# Nanobody substitutions against 7,8-dihydroneopterin aldolase

The target is 7,8-dihydroneopterin aldolase from unclassified Candidatus Peregrinibacteria.

Target sequence: MDTIHIEDLMLSTCIGITDEERSKPQTVKISVWLRTDISKAAKTDDINDTIDYAEVAKQIQILGKQERKTIERFAEDISQMILQKFDTNDVSVSVRKYCLEETDSVAITIHRSLTS

Starting nanobody, numbered sequentially along the chain: QVQLVESGGGLVQAGDSLRLSCAASGRDSSIKAAGWFRQALGKEREFVAVISINKPYTYYTDSVKGRFTISRDNAKNTVYLQMNSLKPEDTAVYYCARSTSRNFVSATESEQYPYWGQGTQVTVSS

The two are predicted to dock like this:
């Protein structure tokens, strides 16, 4: 199945377990894989025949204005927003955070689908 | 291809309820959402509500939130607008429409709708 991939959308959000960590925005990177048929847009060259990745990115940035404790919560909220507001039944979301000195980053990657 | 027919309009008093129906004949598998718009005398057509055909997405203009409910019956190829607590300001011709946009969040714009009904008059007297 065709895939629309948003790679490493950078956004600033208040996220973390402690009140101190959430008090200042952090940059996180968001990647999204939307699995959907784009064959019609390939013929028509019409944005209405595909999922508008710029609008997806905009909606993710709007969601990022809310505070959260965990990257798992943020990934879940992004996946549910996409499945609700766009014509796809299959999405993967990765949220990457740079909070540990011993490693470059930590990330959660989730897969959600509306089947059957 | 697809023809839309609205019904259920009429003259009512403020505070009353009406239910509009929009039956579609013909099929177009590219249709992804259904909407209601309205146009009061001397004004531009304005968005009222939208529902995705196969997803649980709905959205309403602020002036009708809590009073109007859009719903669908896919087996009957019909979309409804339940209008409660009607106000004189709701007086307008109501149009149903169908959109082929795959981006439901964008379906508040009339340009996203290739299919339109002929309209049904709703008049709310004070």
């Amino acid at each position: 199945m065709d895939t629309i991939h948003i790679e490493d959308l950078m956004l600033s959000t208040c996220i973390g377990i402690t009140d101190e960590e959430r008090s200042k925005p952090q940059t996180v990177k968001i990647s999204v894989w939307l699995r959907t048929d784009i064959s019609k847009a390939a013929k028509t060259d019409d944005i209405n025949d595909t999922i508008d990745y710029a609008e997806v990115a905009k909606q993710i940035q709007i969601l990022g204005k809310q505070e959260r404790k965990t990257i798992e919560r943020f990934a879940e909220d992004i996946s549910q927003m996409i499945l609700q507001k766009f014509d796809t039944n299959d999405v993967s979301v990765s949220v990457r955070k740079y909070c540990l000195e011993e490693t470059d980053s930590v990330a959660i990657t989730i897969h959600r689908s509306l089947t059957s | 291809q697809v023809q839309l027919v609205e019904s259920g309009g009429g003259l009512v008093q403020a505070g009353d309820s009406l239910r509009l129906s929009c039956a579609a004949s013909g099929r177009d598998s590219s249709i992804k959402a259904a909407g209601w718009f309205r146009q009061a005398l001397g004004k531009e057509r304005e968005f009222v509500a939208v529902i995705s055909i196969n997803k649980p997405y709905t959205y309403y203009t602020d002036s009708v939130k809590g009073r109007f409910t859009i719903s669908r019956d896919n087996a009957k190829n019909t979309v409804y607008l339940q209008m409660n607590s009607l106000k004189p300001e709701d007086t307008a011709v109501y149009y149903c429409a169908r959109s082929t946009s795959r981006n439901f969040v964008s379906a508040t714009e009339s340009e996203q709708y290739p299919y339109w009904g002929q309209g049904t008059q709703v008049t709310v007297s004070s």

Every structure and binding effect described here is computed, not measured.

## Around target Lys85 and Asp87

Problem: Binder Lys32 forms a salt bridge with target Asp87, and binder Phe104 lies against target Lys85, Phe86 and Asp87. What do Lys32→Ser and Phe104→Arg do?

Solution: The predicted effect is strongly negative, and no reliable pose emerges. Losing a charge pair and an aromatic contact together is a plausible cause.

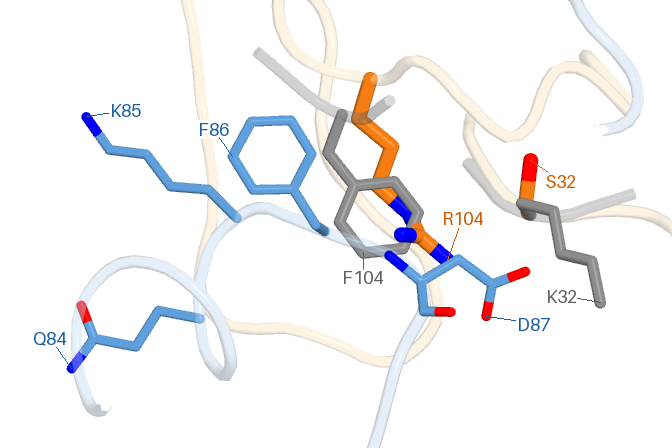
Phe104→Arg and Lys32→Ser near target Lys85, Phe86 and Asp87, with old side chains gray, new ones orange and target residues blue. Only one of the repeated predictions is pictured each time, with dashes for its possible hydrogen bonds; the text follows the consensus of the predictions, so the two can differ.

Problem: Binder Lys55 hydrogen-bonds to target Asn89 and the backbone of Leu83, Phe86 and Thr88. Binder Val105 rests on target Glu55, Lys85 and Phe86, while binder Ser106 grazes that glutamate. How does a mutant with Lys55→Ile, Val105→Gly and Ser106→Asp fare?

Solution: It is heavily disfavored by the calculation and cannot be placed with confidence. Lost hydrogen bonds, lost packing and repulsion from target Glu55 could each contribute.

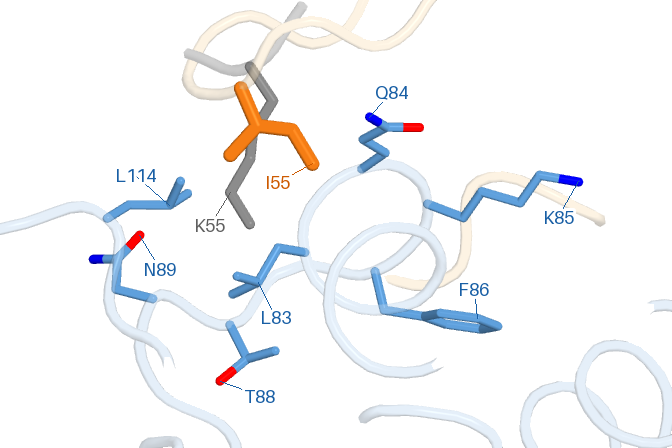
Lys55→Ile beside target Leu83, Phe86, Thr88 and Asn89.

Problem: Binder Pro56 and Ser106 only brush target Gln84 and Glu55, respectively. What follows from Pro56→Asp with Ser106→Thr?

Solution: The predicted effect is positive, and this becomes the working design. Asp56 still makes little contact, but Thr106 packs against target Glu55, perhaps through its extra methyl group. Binder Ser101 and Val105 gain hydrogen bonds to target Asn48 and Lys85. Neither substitution can take the credit alone.

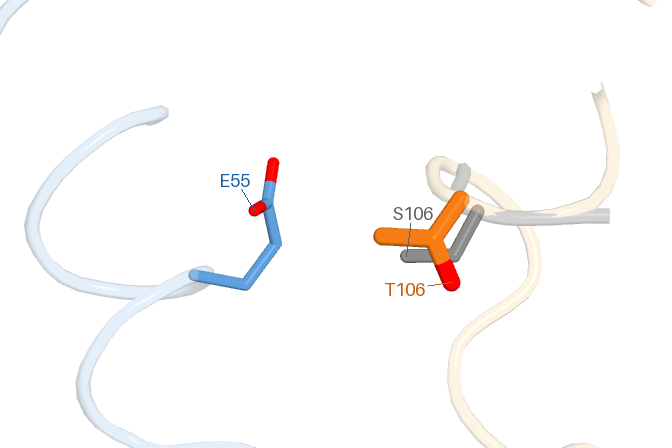
Ser106→Thr beside target Glu55.

Problem: Binder Val105 now contacts target Glu55, Gln59, Lys85 and Phe86, while binder Gln112 skims target Asn48. What about Val105→Pro with Gln112→Lys?

Solution: The calculation favors the pair, and both are kept. Pro105 retains the packing and Lys112 settles against target Asn48, although the two hydrogen bonds just gained disappear. Proline may compensate by stiffening the loop.

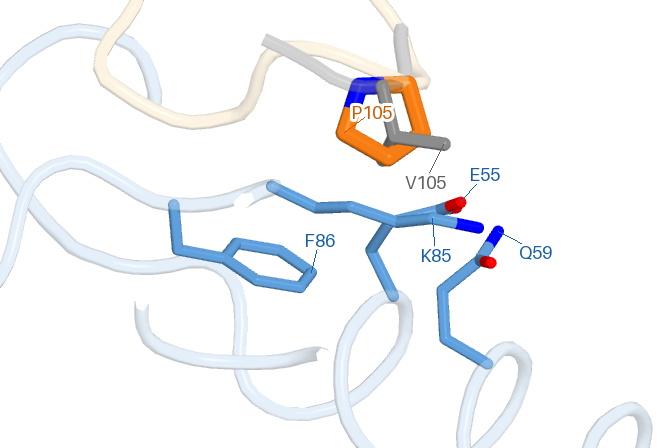
Val105→Pro among target Glu55, Gln59, Lys85 and Phe86.

## CDR2 and the target backbone

Problem: Binder Ser30 grazes target Lys40, binder Lys55 bonds to target Leu83, Thr88 and Asn89, and binder Phe104 covers target Lys85 through Asp87. What happens with Ser30→Thr, Lys55→Ser and Phe104→Ile?

Solution: The predicted effect is negative. Thr30 stays peripheral, Ser55 reaches only target Gln84, and Ile104 keeps only target Lys85. The smaller side chains at 55 and 104 probably cannot span this surface.

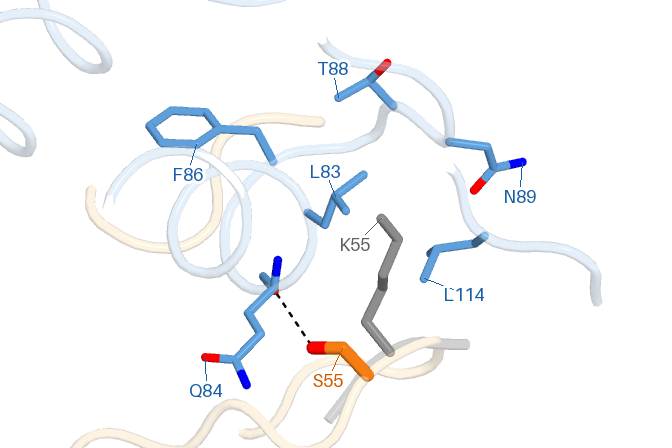
Lys55→Ser near target Leu83, Gln84, Thr88 and Asn89.

Problem: Binder Lys55 has those same three partners, and binder Asp56 now makes a backbone hydrogen bond with target Gln84. Where do Lys55→Arg and Asp56→Pro lead?

Solution: The prediction is essentially unchanged, so the working design stands. Arg55 adds a salt bridge to target Asp87 and a bond to the Phe86 backbone, but Pro56 loses the bond to target Gln84. Gains and losses may cancel.

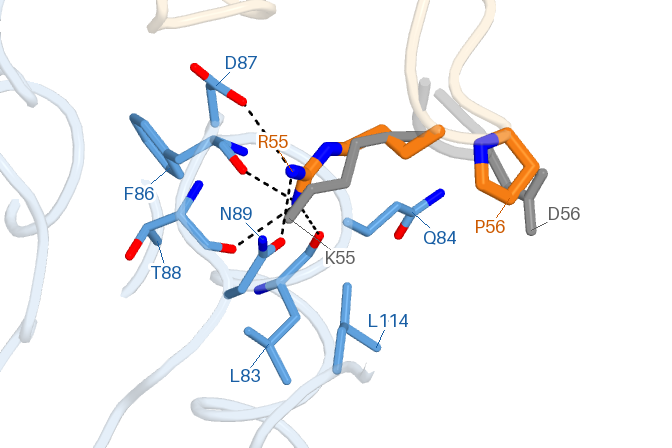
Lys55→Arg and Asp56→Pro near target Gln84, Phe86 and Asp87.

Problem: Binder Ile53 has no steady target contact, Lys55 holds its three partners, and Lys112 leans on target Asn48. How do Ile53→Leu, Lys55→Arg and Lys112→Arg fare?

Solution: This mutant is favored by the calculation and becomes the working design. Arg55 bonds to target Asn89 and the backbone of Leu83, Phe86 and Thr88, and pairs with Asp87. Leu53 and Arg112 touch little, while binder Ser30, Asn54 and Thr100 gain hydrogen bonds to target Lys40, Asp87 and Asn48. Arginine's several donors probably suit position 55, here with Asp56 retained, though its effect is not isolated.

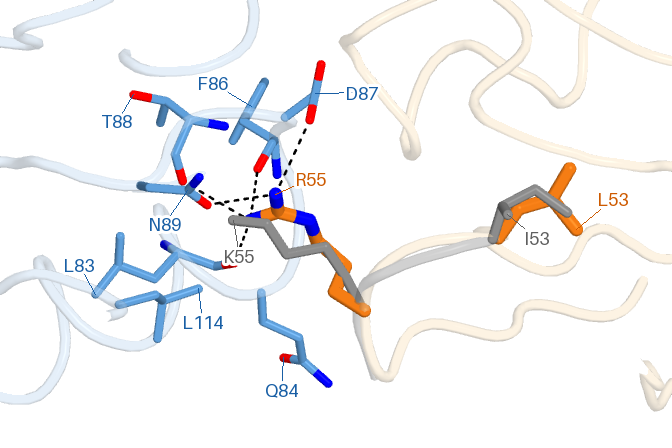
Lys55→Arg and Ile53→Leu, with target Leu83, Phe86, Asp87, Thr88 and Asn89.

## The edge at target Ile47 and Asn48

Problem: Binder Ala107 and Glu111 lack steady target contacts, and Arg112 only brushes target Ile47 and Asn48. What comes of Ala107→Leu, Glu111→Asp and Arg112→Lys?

Solution: The predicted effect is neutral, and none is kept. The new residues touch as little as the old, which probably explains it, even though binder Ser30 and Thr100 lose their hydrogen bonds.

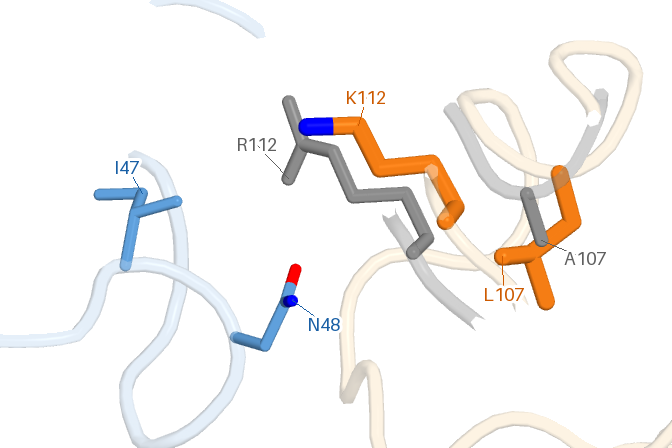
Arg112→Lys and Ala107→Leu, with target Ile47 and Asn48.

Problem: Starting from those same sparse contacts, what do binder Glu111→Asp and Arg112→Lys do by themselves?

Solution: The calculation again shows no real preference, and the working design stays. Lys112 grazes target Asn48, and binder Thr100 loses its bond. Comparing the two mutants suggests that leucine at 107 matters little.

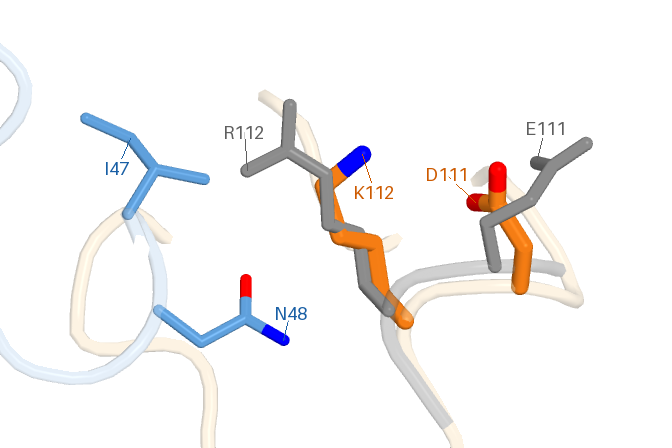
Arg112→Lys and Glu111→Asp, with target Ile47 and Asn48.

Problem: Binder Asp56 has its backbone bond with target Gln84, and binder Arg112 lightly touches target Ile47 and Asn48. What is the effect of Asp56→Glu with Arg112→Ile?

Solution: The pair is strongly disfavored by the calculation. Glu56 keeps the bond and Ile112 skims target Asn48. In the binder, a hydrogen bond shifts from Thr100 to Ser101, and Arg102 loses its packing with target Ile51. These modest changes do not explain so large a drop.

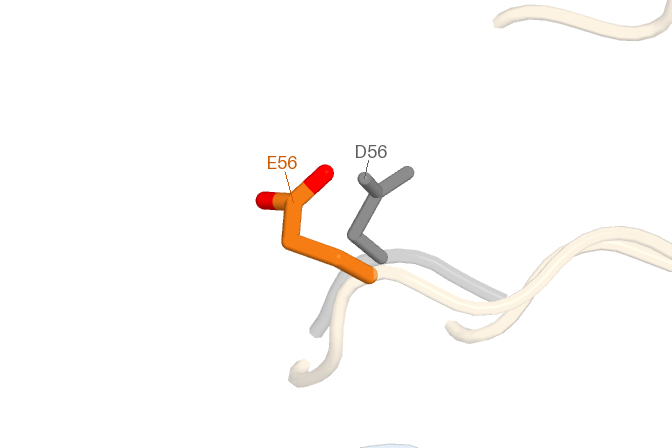
Asp56→Glu, with no target residue close enough to be drawn.

Problem: Binder Asn54 hydrogen-bonds to target Asp87, while binder Arg112 sits at the fringe of target Ile47 and Asn48. What about Asn54→His with Arg112→Tyr?

Solution: Here the predicted effect is negative. Tyr112 packs against both fringe residues, but His54 has no steady contact and binder Arg55 loses packing with target Phe86 and Asp87. That loosening probably outweighs the added contact at the edge.

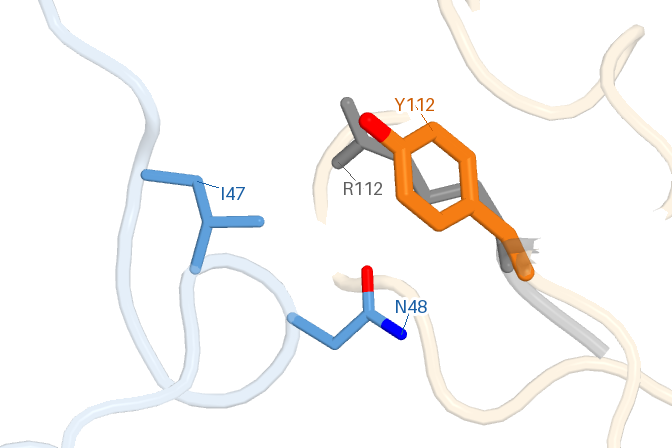
Arg112→Tyr beside target Ile47 and Asn48.

## Across target Thr50, Lys85 and Asp87

Problem: Binder Arg102 pairs with target Asp87 and bonds to Thr36 and the backbone of Asp37, Asn48, Asp49 and Asp87. Binder Asn103 bonds to the backbone of target Thr50 and Asp52, while binder Arg112 grazes the edge. What do Arg102→Met, Asn103→Ile and Arg112→Asn do?

Solution: The calculation strongly disfavors them and finds no dependable pose. Methionine and isoleucine cannot reproduce those side-chain hydrogen bonds, which is the likely cause.

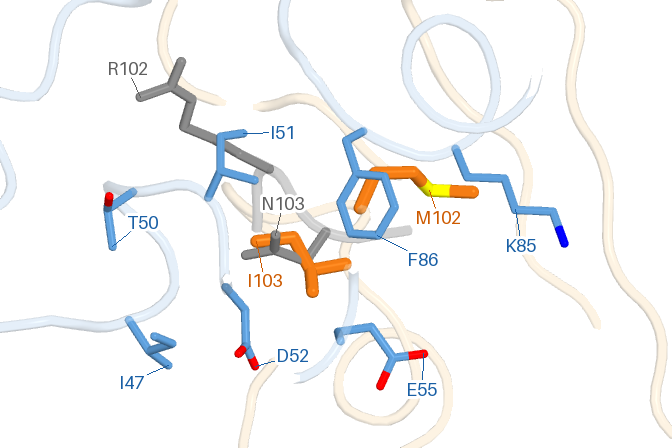
Arg102→Met and Asn103→Ile laid onto the working design's pose, near target Thr50, Ile51 and Asp52.

Problem: Binder Ser30 hydrogen-bonds to target Lys40, and binder Tyr57 lies against target Lys85. How does Ser30→Thr with Tyr57→Glu turn out?

Solution: A large negative effect is predicted. Glu57 gains a salt bridge to target Lys85 and a bond to Gln84, but Thr30 loses its bond and binder Arg55 loses its salt bridge to target Asp87. The new charge pair may draw CDR2 out of position.

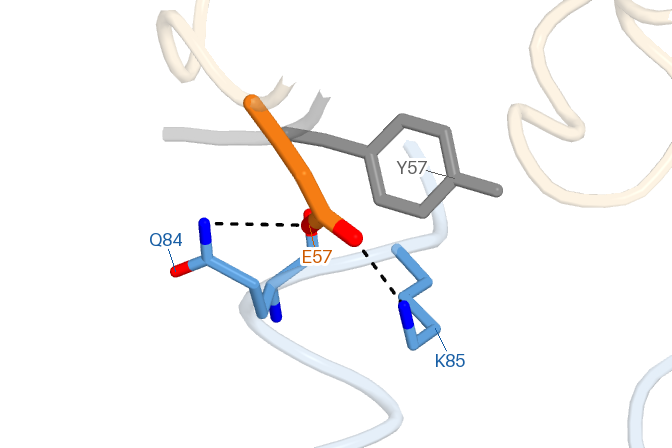
Tyr57→Glu beside target Gln84 and Lys85.

Problem: Binder Arg55 and Arg102 both pair with target Asp87 and bond to the target backbone. What follows from Arg55→Thr with Arg102→His?

Solution: The predicted effect is sharply negative. Thr55 bonds only to the backbone of target Gln84. His102 keeps its main-chain bonds and a hydrogen bond to target Asp87, but no longer reaches Thr36 or Asp37. Both salt bridges vanish, suggesting that length and charge matter.

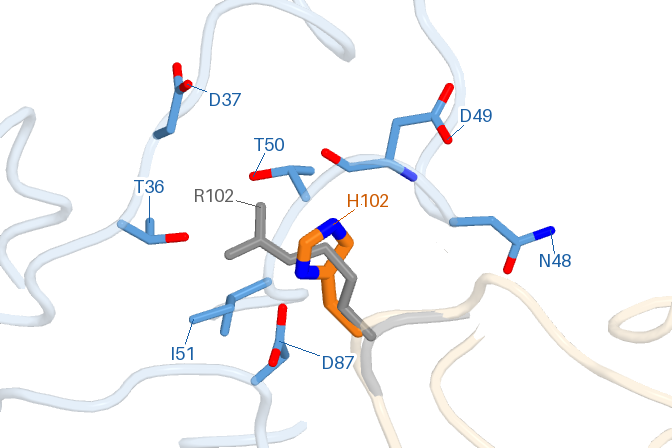
Arg102→His among target Thr36, Asp37, Asp49 and Asp87.

Problem: Binder Asn103 bonds to the backbone of target Thr50 and Asp52, and binder Phe104 rests on target Lys85 through Asp87. What happens with Asn103→Asp and Phe104→Trp?

Solution: This mutant is heavily disfavored by the calculation, with no trustworthy pose. Aspartate replaces a donor with negative charge near target Asp52, and tryptophan may be too bulky. Either could be responsible.

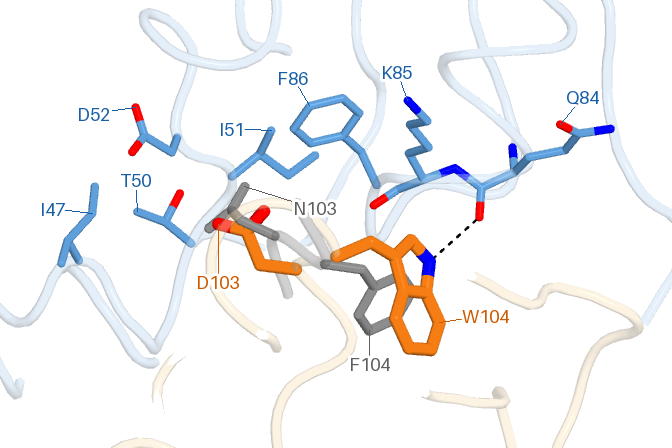
Asn103→Asp and Phe104→Trp near target Thr50, Asp52, Lys85 and Phe86.

## The whole interface

The best design carries Ile53→Leu, Lys55→Arg, Pro56→Asp, Val105→Pro, Ser106→Thr and Gln112→Arg. The calculation strongly favors it over the start and models its interface with confidence.

Final sequence: QVQLVESGGGLVQAGDSLRLSCAASGRDSSIKAAGWFRQALGKEREFVAVISLNRDYTYYTDSVKGRFTISRDNAKNTVYLQMNSLKPEDTAVYYCARSTSRNFPTATESERYPYWGQGTQVTVSS

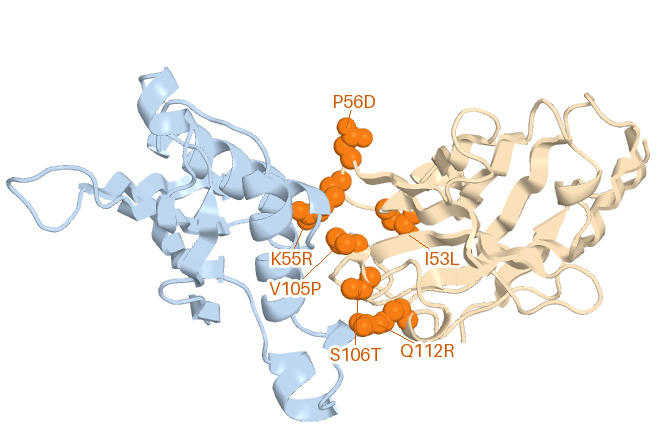
The final complex, with the target pale blue, the binder pale orange and side chains that differ from the start as orange spheres.

The predictions favor a binder that surrounds target Asp87 with positive charge and offers hydrogen bonds to the nearby backbone. Binder Lys32, Arg55 and Arg102 supply the charge, with Asn54 and Asn103 as neutral polar partners. Packing comes from aromatic Tyr57 and Phe104 and compact Pro105 and Thr106, which together cover target Lys85, Phe86 and Glu55. The favored designs also have aspartate at binder position 56, and the best tolerates lysine in place of arginine at 112.

Because substitutions come in groups, individual blame remains uncertain. Still, the predictions argue against short or nonpolar residues at binder positions 55 and 102, acids at 57 and 103, replacing Phe104, and gaining a peripheral contact at the expense of the network around target Asp87.